User: The target is a bacterial DNA-binding transcriptional regulator of the ArsR family.

Target sequence: MTDPLSAAAEPNRRRLLQLLASGPQSVTELAGQFPVTRSAISQHLLVLAEAGLVAAEKSGRQRFYRVVPDGLRRLQAEIDRFWTAELDLLVADADELHRAGAHPPPGDPDSHDPDSHDPHSQE

Starting minibinder, 67 residues: SPRAMNKMMLKSLLGQLKHDKEAVKEEVVSAVEKLSPKDQMKLIMKLAKKMAGPYGREERMKNKMLQ

Here is the predicted structure of the unmutated complex.
């Protein structure tokens, strides 16, 4: 099972997806836009196709690639799920830091002189 | 002020994420605002590191593709 995010993360594959977002292109057209071999571009397209992000279509003797709309939707949903989870974790981290950094009990701060407890931590 | 700068940095980073997360973004801002400036920066840097990774790069890429 090929993970769409891993497939799209490689720089050449990312650029291929961006180019194909403007419409279908042949392997020859795509390869001409990169400083690597046509064979390397063809391999990148196969990885993207196996991940469901692009699809190949033959027209005569040429092979064209296009973006698969459902594949893009799945990639977007994966990225959205990741960031929703990460932001929830960030809130939890903030709440923990706030609780751990709560001020000393009211009975402690009669002295304004910083005690050894936490005198060097300033805002 | 350090707090004002940190709030601006946090909002700038969160603004790079797609809009479906607006309620969670507001929750993040509220929770981080309670912290000292040092702790605010700690969490802001944590978020910035994640934004520089693959999920942040792919977030920007997919937004360009869906225009």
């Amino acid at each position: 099972m090929t993970d769409p995010l891993s497939a799209a993360a490689e720089p050449n594959r990312r650029r291929l997806l961006q180019l194909l977002a403007s419409g279908p292109q042949s392997v020859t057209e795509l390869a001409g836009q990169f400083p690597v071999t046509r064979s390397a571009i063809s391999q990148h397209l196969l990885v993207l196709a196996e991940a469901g992000l692009v699809a190949a279509e033959k027209s005569g003797r040429q092979r064209f690639y296009r973006v698969v709309p459902d594949g893009l939707r799945r990639l977007q949903a994966e990225i959205d799920r990741f960031w929703t989870a990460e932001l929830d974790l960030l809130v939890a981290d903030a709440d923990e830091l706030h609780r751990a950094g709560a001020h000393p009990p009211p009975g402690d701060p009669d002295s304004h002189d910083p005690d050894s407890h936490d005198p060097h931590s300033q805002e | 002020s350090p707090r004002a700068m940190n709030k601006m940095m946090l909002k700038s980073l969160l603004g790079q994420l797609k809009h479906d997360k607006e309620a969670v973004k507001e929750e993040v801002v509220s929770a981080v605002e309670k912290l000292s400036p040092k702790d605010q920066m700690k969490l802001i840097m944590k978020l910035a590191k994640k934004m520089a990774g693959p999920y942040g790069r792919e977030e920007r890429m997919k937004n360009k593709m869906l225009q």

Where do they meet?

Expert: The site is almost entirely helical. Binder helices 1 to 3 and their loops cover the target stretch from Asp80 to His98, where hydrophobic Trp83, Leu87, Leu90, Val91 and Leu97 lie among acidic residues. Binder helix 4 covers a neighboring surface that includes target Leu5, Ala8, Arg14, Leu17, Leu72 and Ile79. Every structure here, and every gain, loss or neutral effect, is computed rather than measured.

User: What does K62L do in binder helix 4?

Expert: Predicted binding is improved. Lys62 lies against target Gln76 and Ile79 and forms a salt bridge with Asp80. Leu62 keeps only Gln76 of these, but reaches target Leu75, while binder Glu59 gains a hydrogen bond to target Trp83. A hydrophobic side chain apparently suits this spot better than the charge pair does. This design becomes the parent sequence.

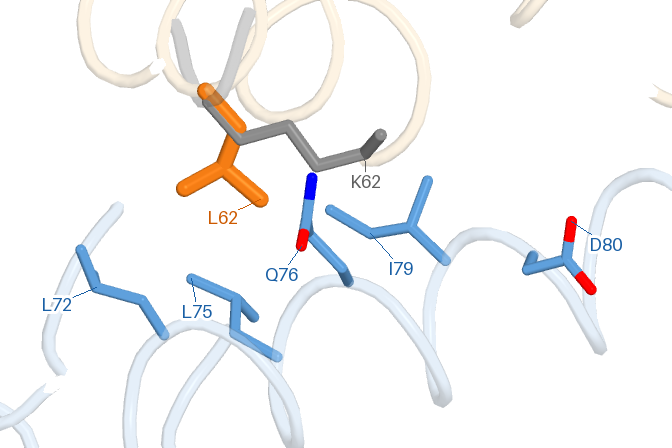
K62L beside target Leu75, Gln76, Ile79 and Asp80, with the old side chain gray, the new one orange and target residues blue. These views use one predicted model apiece and draw its polar contacts as dashes; the text goes by what most predictions agree on, which may be fewer bonds.

User: What about L14F in helix 1?

Expert: Predicted binding is unchanged. Phe14 meets target Leu87 more fully than Leu14 does, but binder Leu17 loses its contact with that same residue, so the effects may cancel. The parent sequence keeps Leu14.

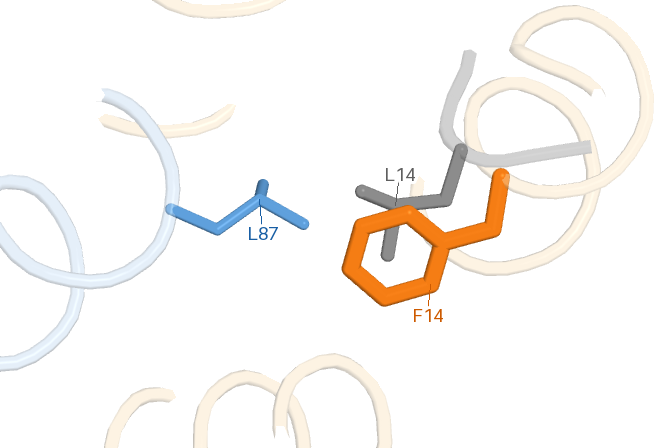
L14F next to target Leu87.

User: How does Y55R in helix 4 fare?

Expert: The modelled interface holds steady. Arg55 retains the tyrosine's contacts with target Leu5, Phe82 and Trp83, though not Ile79. Nearby, binder Glu58 loses its salt bridge to target Arg14 and gains a hydrogen bond to the backbone of target Ala9. These exchanges seem to balance, and Tyr55 stays.

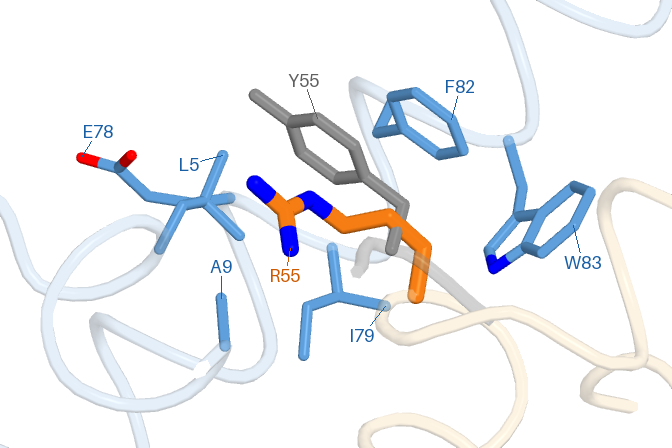
Y55R among target Leu5, Ile79, Phe82 and Trp83.

User: And L62I, in the same helix?

Expert: It leaves predicted binding about the same. Like leucine, isoleucine rests against target Leu75 and Gln76, and it adds Leu72. Either branched hydrophobic shape seems to serve, and the parent sequence retains Leu62.

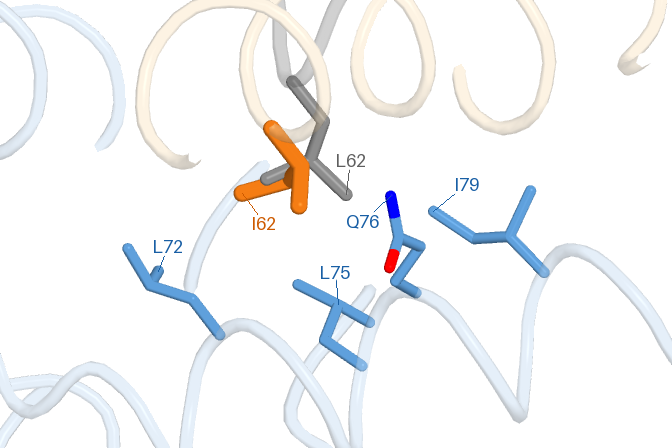
L62I with target Leu72, Leu75 and Gln76.

User: What happens with D39P in helix 3?

Expert: The predicted stability of the complex is unchanged. Asp39 sits against target Leu97, whereas proline only grazes it, which suggests that this contact matters little by itself. The substitution is not carried forward.

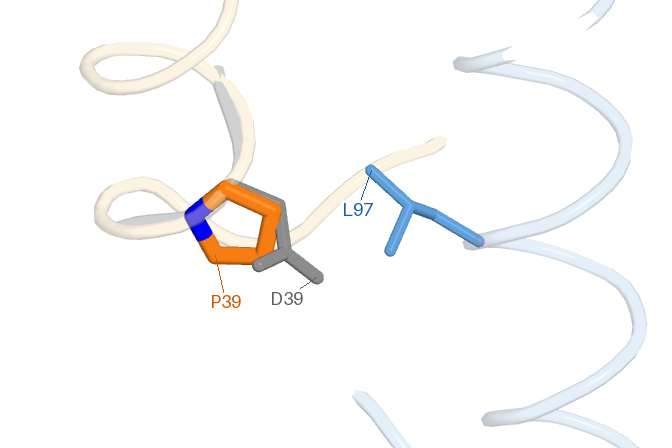
D39P beside target Leu97.

User: How about M51V, further along helix 3?

Expert: The modelled interface neither improves nor deteriorates. Both side chains reach target Trp83, so methionine's extra length appears dispensable. Met51 remains.

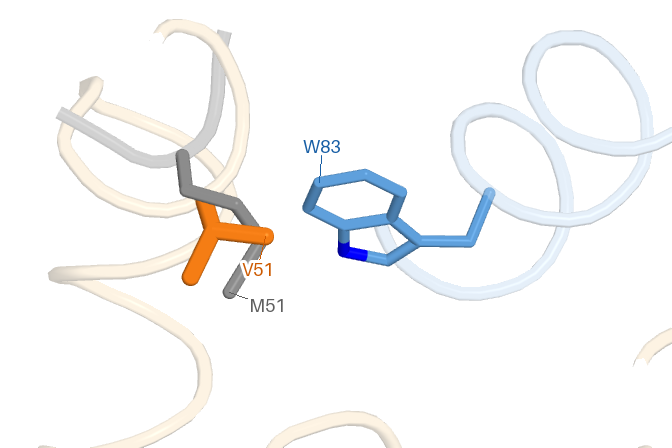
M51V next to target Trp83.

User: What does the neighboring substitution K50F do?

Expert: It is predicted to destabilize the complex. Lys50 lies along target Trp83 and Glu86, forming a salt bridge with the latter. Phenylalanine touches both and adds target Phe82, but cannot pair with a charge. The added nonpolar contact probably fails to repay the lost salt bridge, so Lys50 stays.

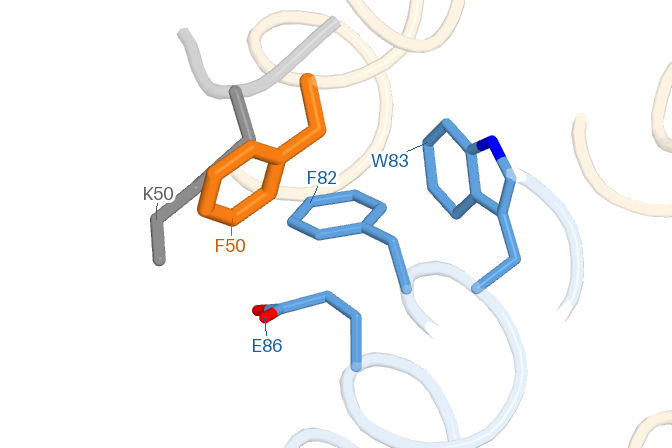
K50F with target Phe82, Trp83 and Glu86.

User: What about L35W, in the loop between helices 2 and 3?

Expert: Predicted binding is sharply reduced. Leu35 nestles against target Ala94, Leu97 and His98, while tryptophan retains only Ala94. Binder Lys34, Asp39 and Leu43 also lose touch with target His98, Leu97 and Asp93, respectively. The bulky ring may push this end of the interface apart. The parent sequence keeps Leu35.

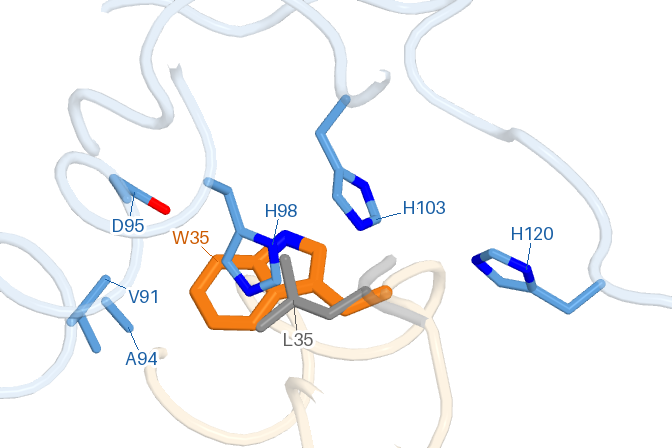
L35W near target Val91, Ala94, Asp95 and His98, with the old binder superimposed on the new pose.

User: How does V24K in helix 2 compare?

Expert: There is no clear change in predicted binding. Lysine preserves valine's contact with target Leu87 and adds a salt bridge to Asp88. The cost of drawing charged groups away from water may offset their attraction. Val24 is retained.

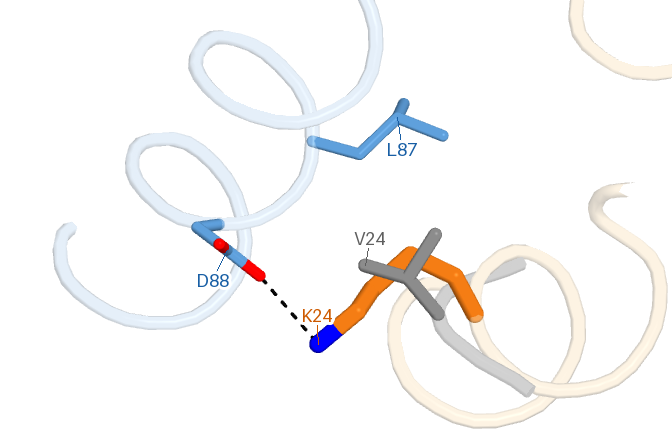
V24K beside target Leu87 and Asp88.

User: And E58I in helix 4?

Expert: The modelled interface improves. Glu58 touches target Leu5 and forms a salt bridge with Arg14. Isoleucine gives up both and settles against target Ala8, Ala9 and Leu75. That nonpolar patch plausibly favors a hydrocarbon side chain over a carboxylate. The parent sequence now carries K62L+E58I.

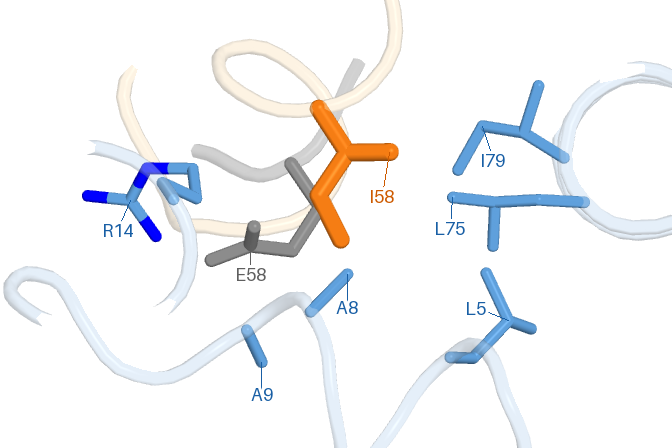
E58I among target Leu5, Ala8, Ala9, Arg14 and Leu75.

User: What is the effect of V32I in helix 2?

Expert: Predicted binding is unchanged. Val32 only brushes target Ala94, and isoleucine reaches target Leu90. Binder Leu43 and Leu47 already cover that leucine, perhaps leaving little to gain. Val32 stays.

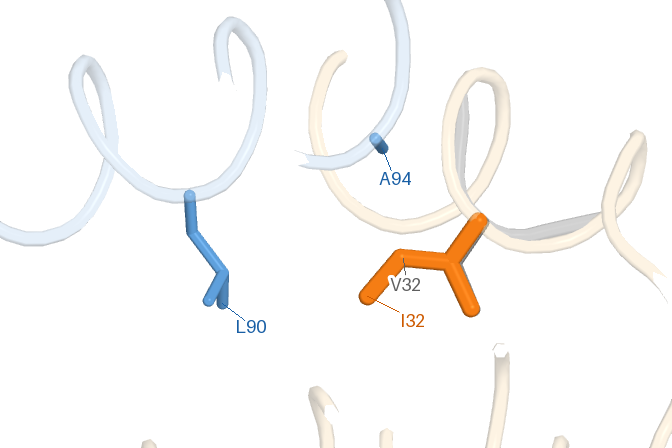
V32I with target Leu90 and Ala94.

User: What does L35F do in the loop after helix 2?

Expert: This substitution is predicted to destabilize the complex greatly. Phenylalanine keeps leucine's partners, target Ala94, Leu97 and His98, yet binder Lys34, Asp39 and Leu43 lose the same contacts as with tryptophan. The shared pattern suggests that a rigid aromatic ring fits here only by displacing its neighbors. The design is set aside.

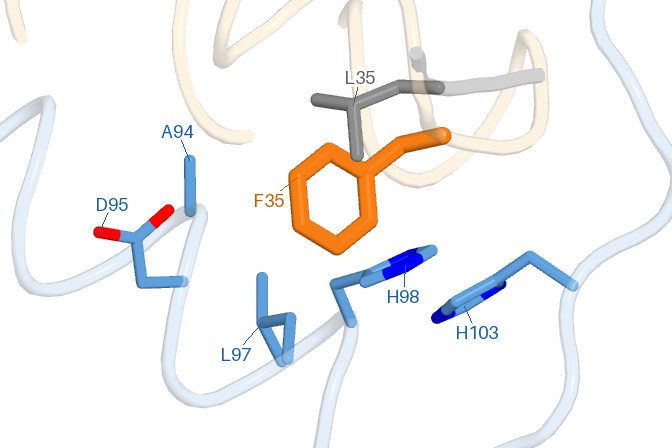
L35F beside target Ala94, Leu97 and His98.

User: How about D20V, in the loop after helix 1?

Expert: It is predicted to stabilize the complex. Asp20 holds a negative charge close to target Asp80. Valine removes that charge and leans on target Trp83, while binder His19 gains a hydrogen bond to target Gln76 and binder Leu47 reaches target Leu87. Relief of repulsion, the new contacts or both could be responsible. The parent sequence becomes K62L+E58I+D20V.

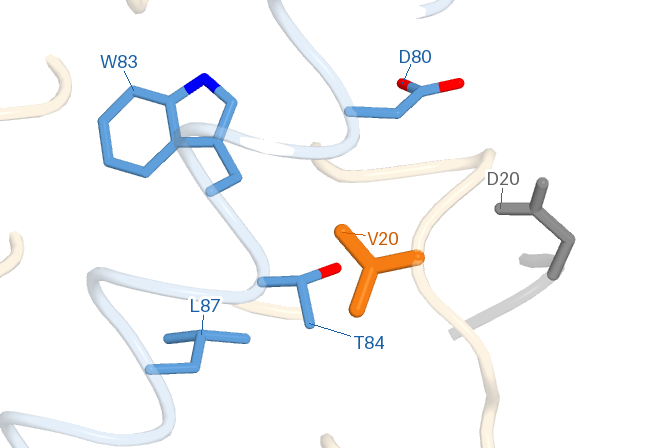
D20V near target Asp80, Trp83 and Leu87, with the old binder superimposed on the new pose.

User: What happens with L35R?

Expert: The modelled interface is about as good as before. Arginine loses leucine's contact with target Leu97 but stays against Ala94 and His98, hydrogen bonding to His98 and the Ala94 backbone. A long, flexible side chain is tolerated, so the trouble with the aromatics is probably shape more than size alone. Leu35 remains.

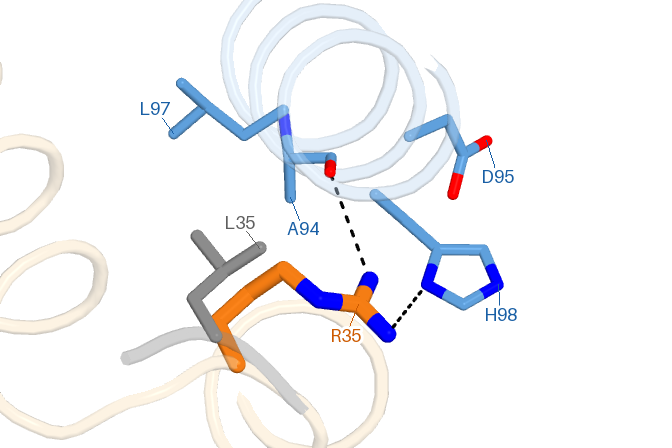
L35R with target Ala94, Leu97 and His98.

User: And M65F, near the end of helix 4?

Expert: The modelled interface deteriorates. Met65 fits among target Leu17, Gln18, Ala21 and Leu72, and phenylalanine keeps all but Gln18. Flexible methionine may follow this surface better than a flat ring, though the small contact change leaves the cause uncertain. The parent sequence keeps Met65.

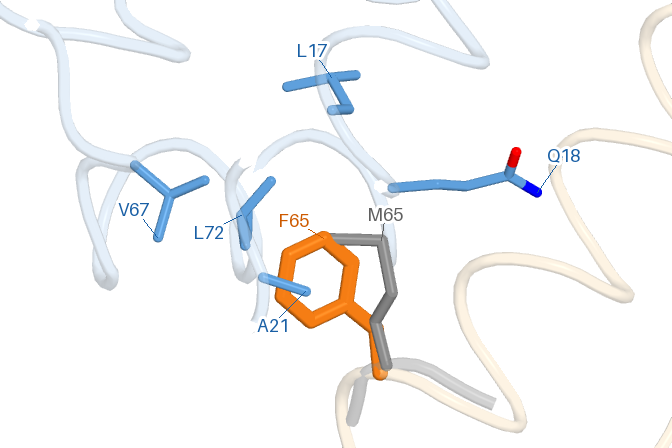
M65F among target Leu17, Gln18, Ala21 and Leu72.

User: How does L47S in helix 3 fare?

Expert: Predicted binding stays level. Leu47 contacts target Leu87 and Leu90, whereas serine scarcely reaches Leu90. Binder Val28 now meets target Leu90, which may compensate. The substitution is not adopted.

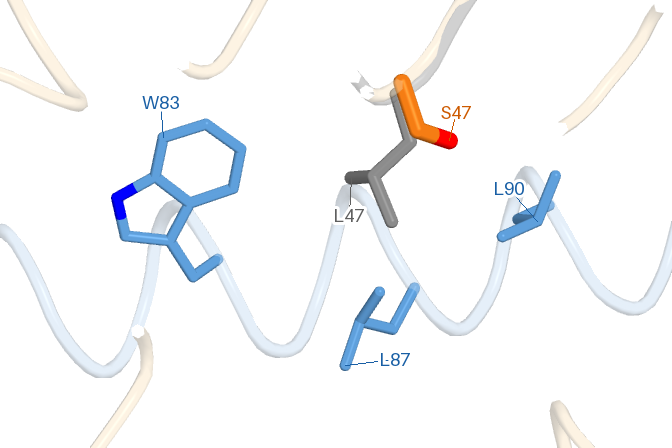
L47S beside target Trp83, Leu87 and Leu90.

User: What about V20S in the first loop?

Expert: It is predicted neither to stabilize nor to destabilize the complex. Serine only skims target Trp83, on which valine rests, and binder Leu47 loses target Leu87. Since this costs little, the benefit of D20V probably comes mainly from removing the negative charge near target Asp80. Val20 stays.

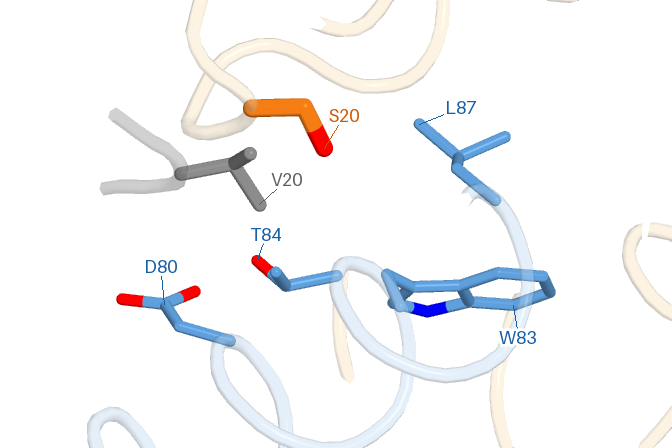
V20S with target Asp80, Trp83 and Leu87.

User: What does V24T do in helix 2?

Expert: Predicted binding is unchanged. Threonine has nearly valine's shape and maintains the contact with target Leu87, apparently with no penalty for its hydroxyl. The parent sequence retains Val24.

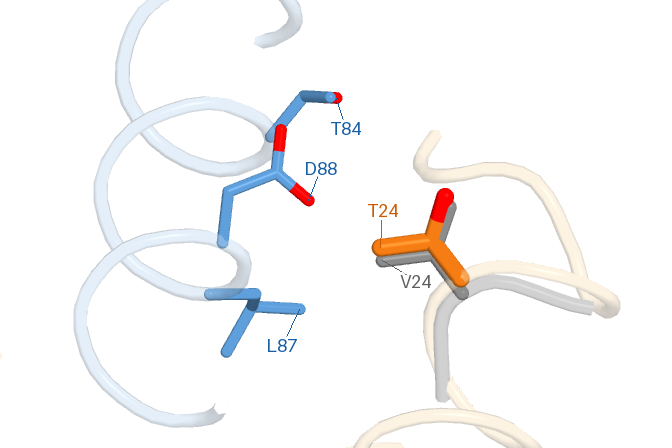
V24T near target Thr84, Leu87 and Asp88.

User: And L35S?

Expert: The modelled interface holds its ground. Serine makes only glancing contact with leucine's partners, target Ala94, Leu97 and His98, while the backbone of binder Lys34 gains a hydrogen bond to His98. Filling this position seems less important than keeping aromatic bulk out of it. Leu35 is kept.

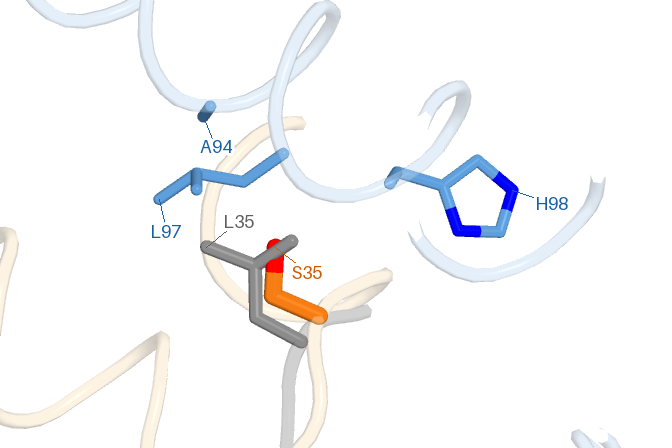
L35S beside target Ala94, Leu97 and His98.

User: Which design is best overall?

Expert: It is the one with K62L+E58I+D20V. Its predicted binding is greatly improved over the start, and its interface is modelled with confidence.

Final sequence: SPRAMNKMMLKSLLGQLKHVKEAVKEEVVSAVEKLSPKDQMKLIMKLAKKMAGPYGRIERMLNKMLQ

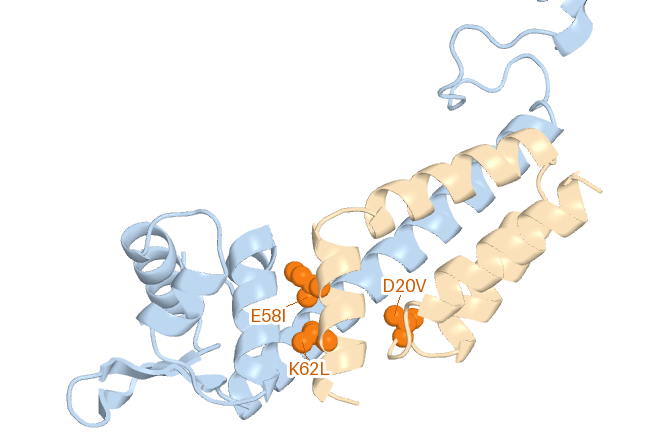
The whole final complex, with the target pale blue, the binder pale orange and the side chains from K62L+E58I+D20V as orange spheres.

User: What does this target want from a binder?

Expert: The predictions favor aliphatic side chains on binder helix 4: isoleucine at 58 against target Ala8, Ala9 and Leu75, leucine or isoleucine at 62 against target Leu75 and Gln76, and methionine over phenylalanine at 65. At binder position 20, near target Asp80, they prefer an uncharged residue such as valine or serine to aspartate.

The rest of the modelled interface rests largely on binder Leu14, Leu17, Val24, Val28, Leu35, Leu43, Leu47, Met51 and Tyr55, which cover the target's hydrophobic face from Phe82 to Leu97. Several of these positions accept other side chains, including polar ones at 24, 35, 47 and 55, though each is tested only singly.

Salt bridges need judging individually. Those from binder positions 58 and 62 are worth trading for hydrophobic contact, and a new one at 24 brings no predicted gain, but lysine at 50, facing target Glu86, is favored over phenylalanine. Above all, the predictions argue against tryptophan or phenylalanine at binder position 35, where leucine, arginine and serine are all accommodated.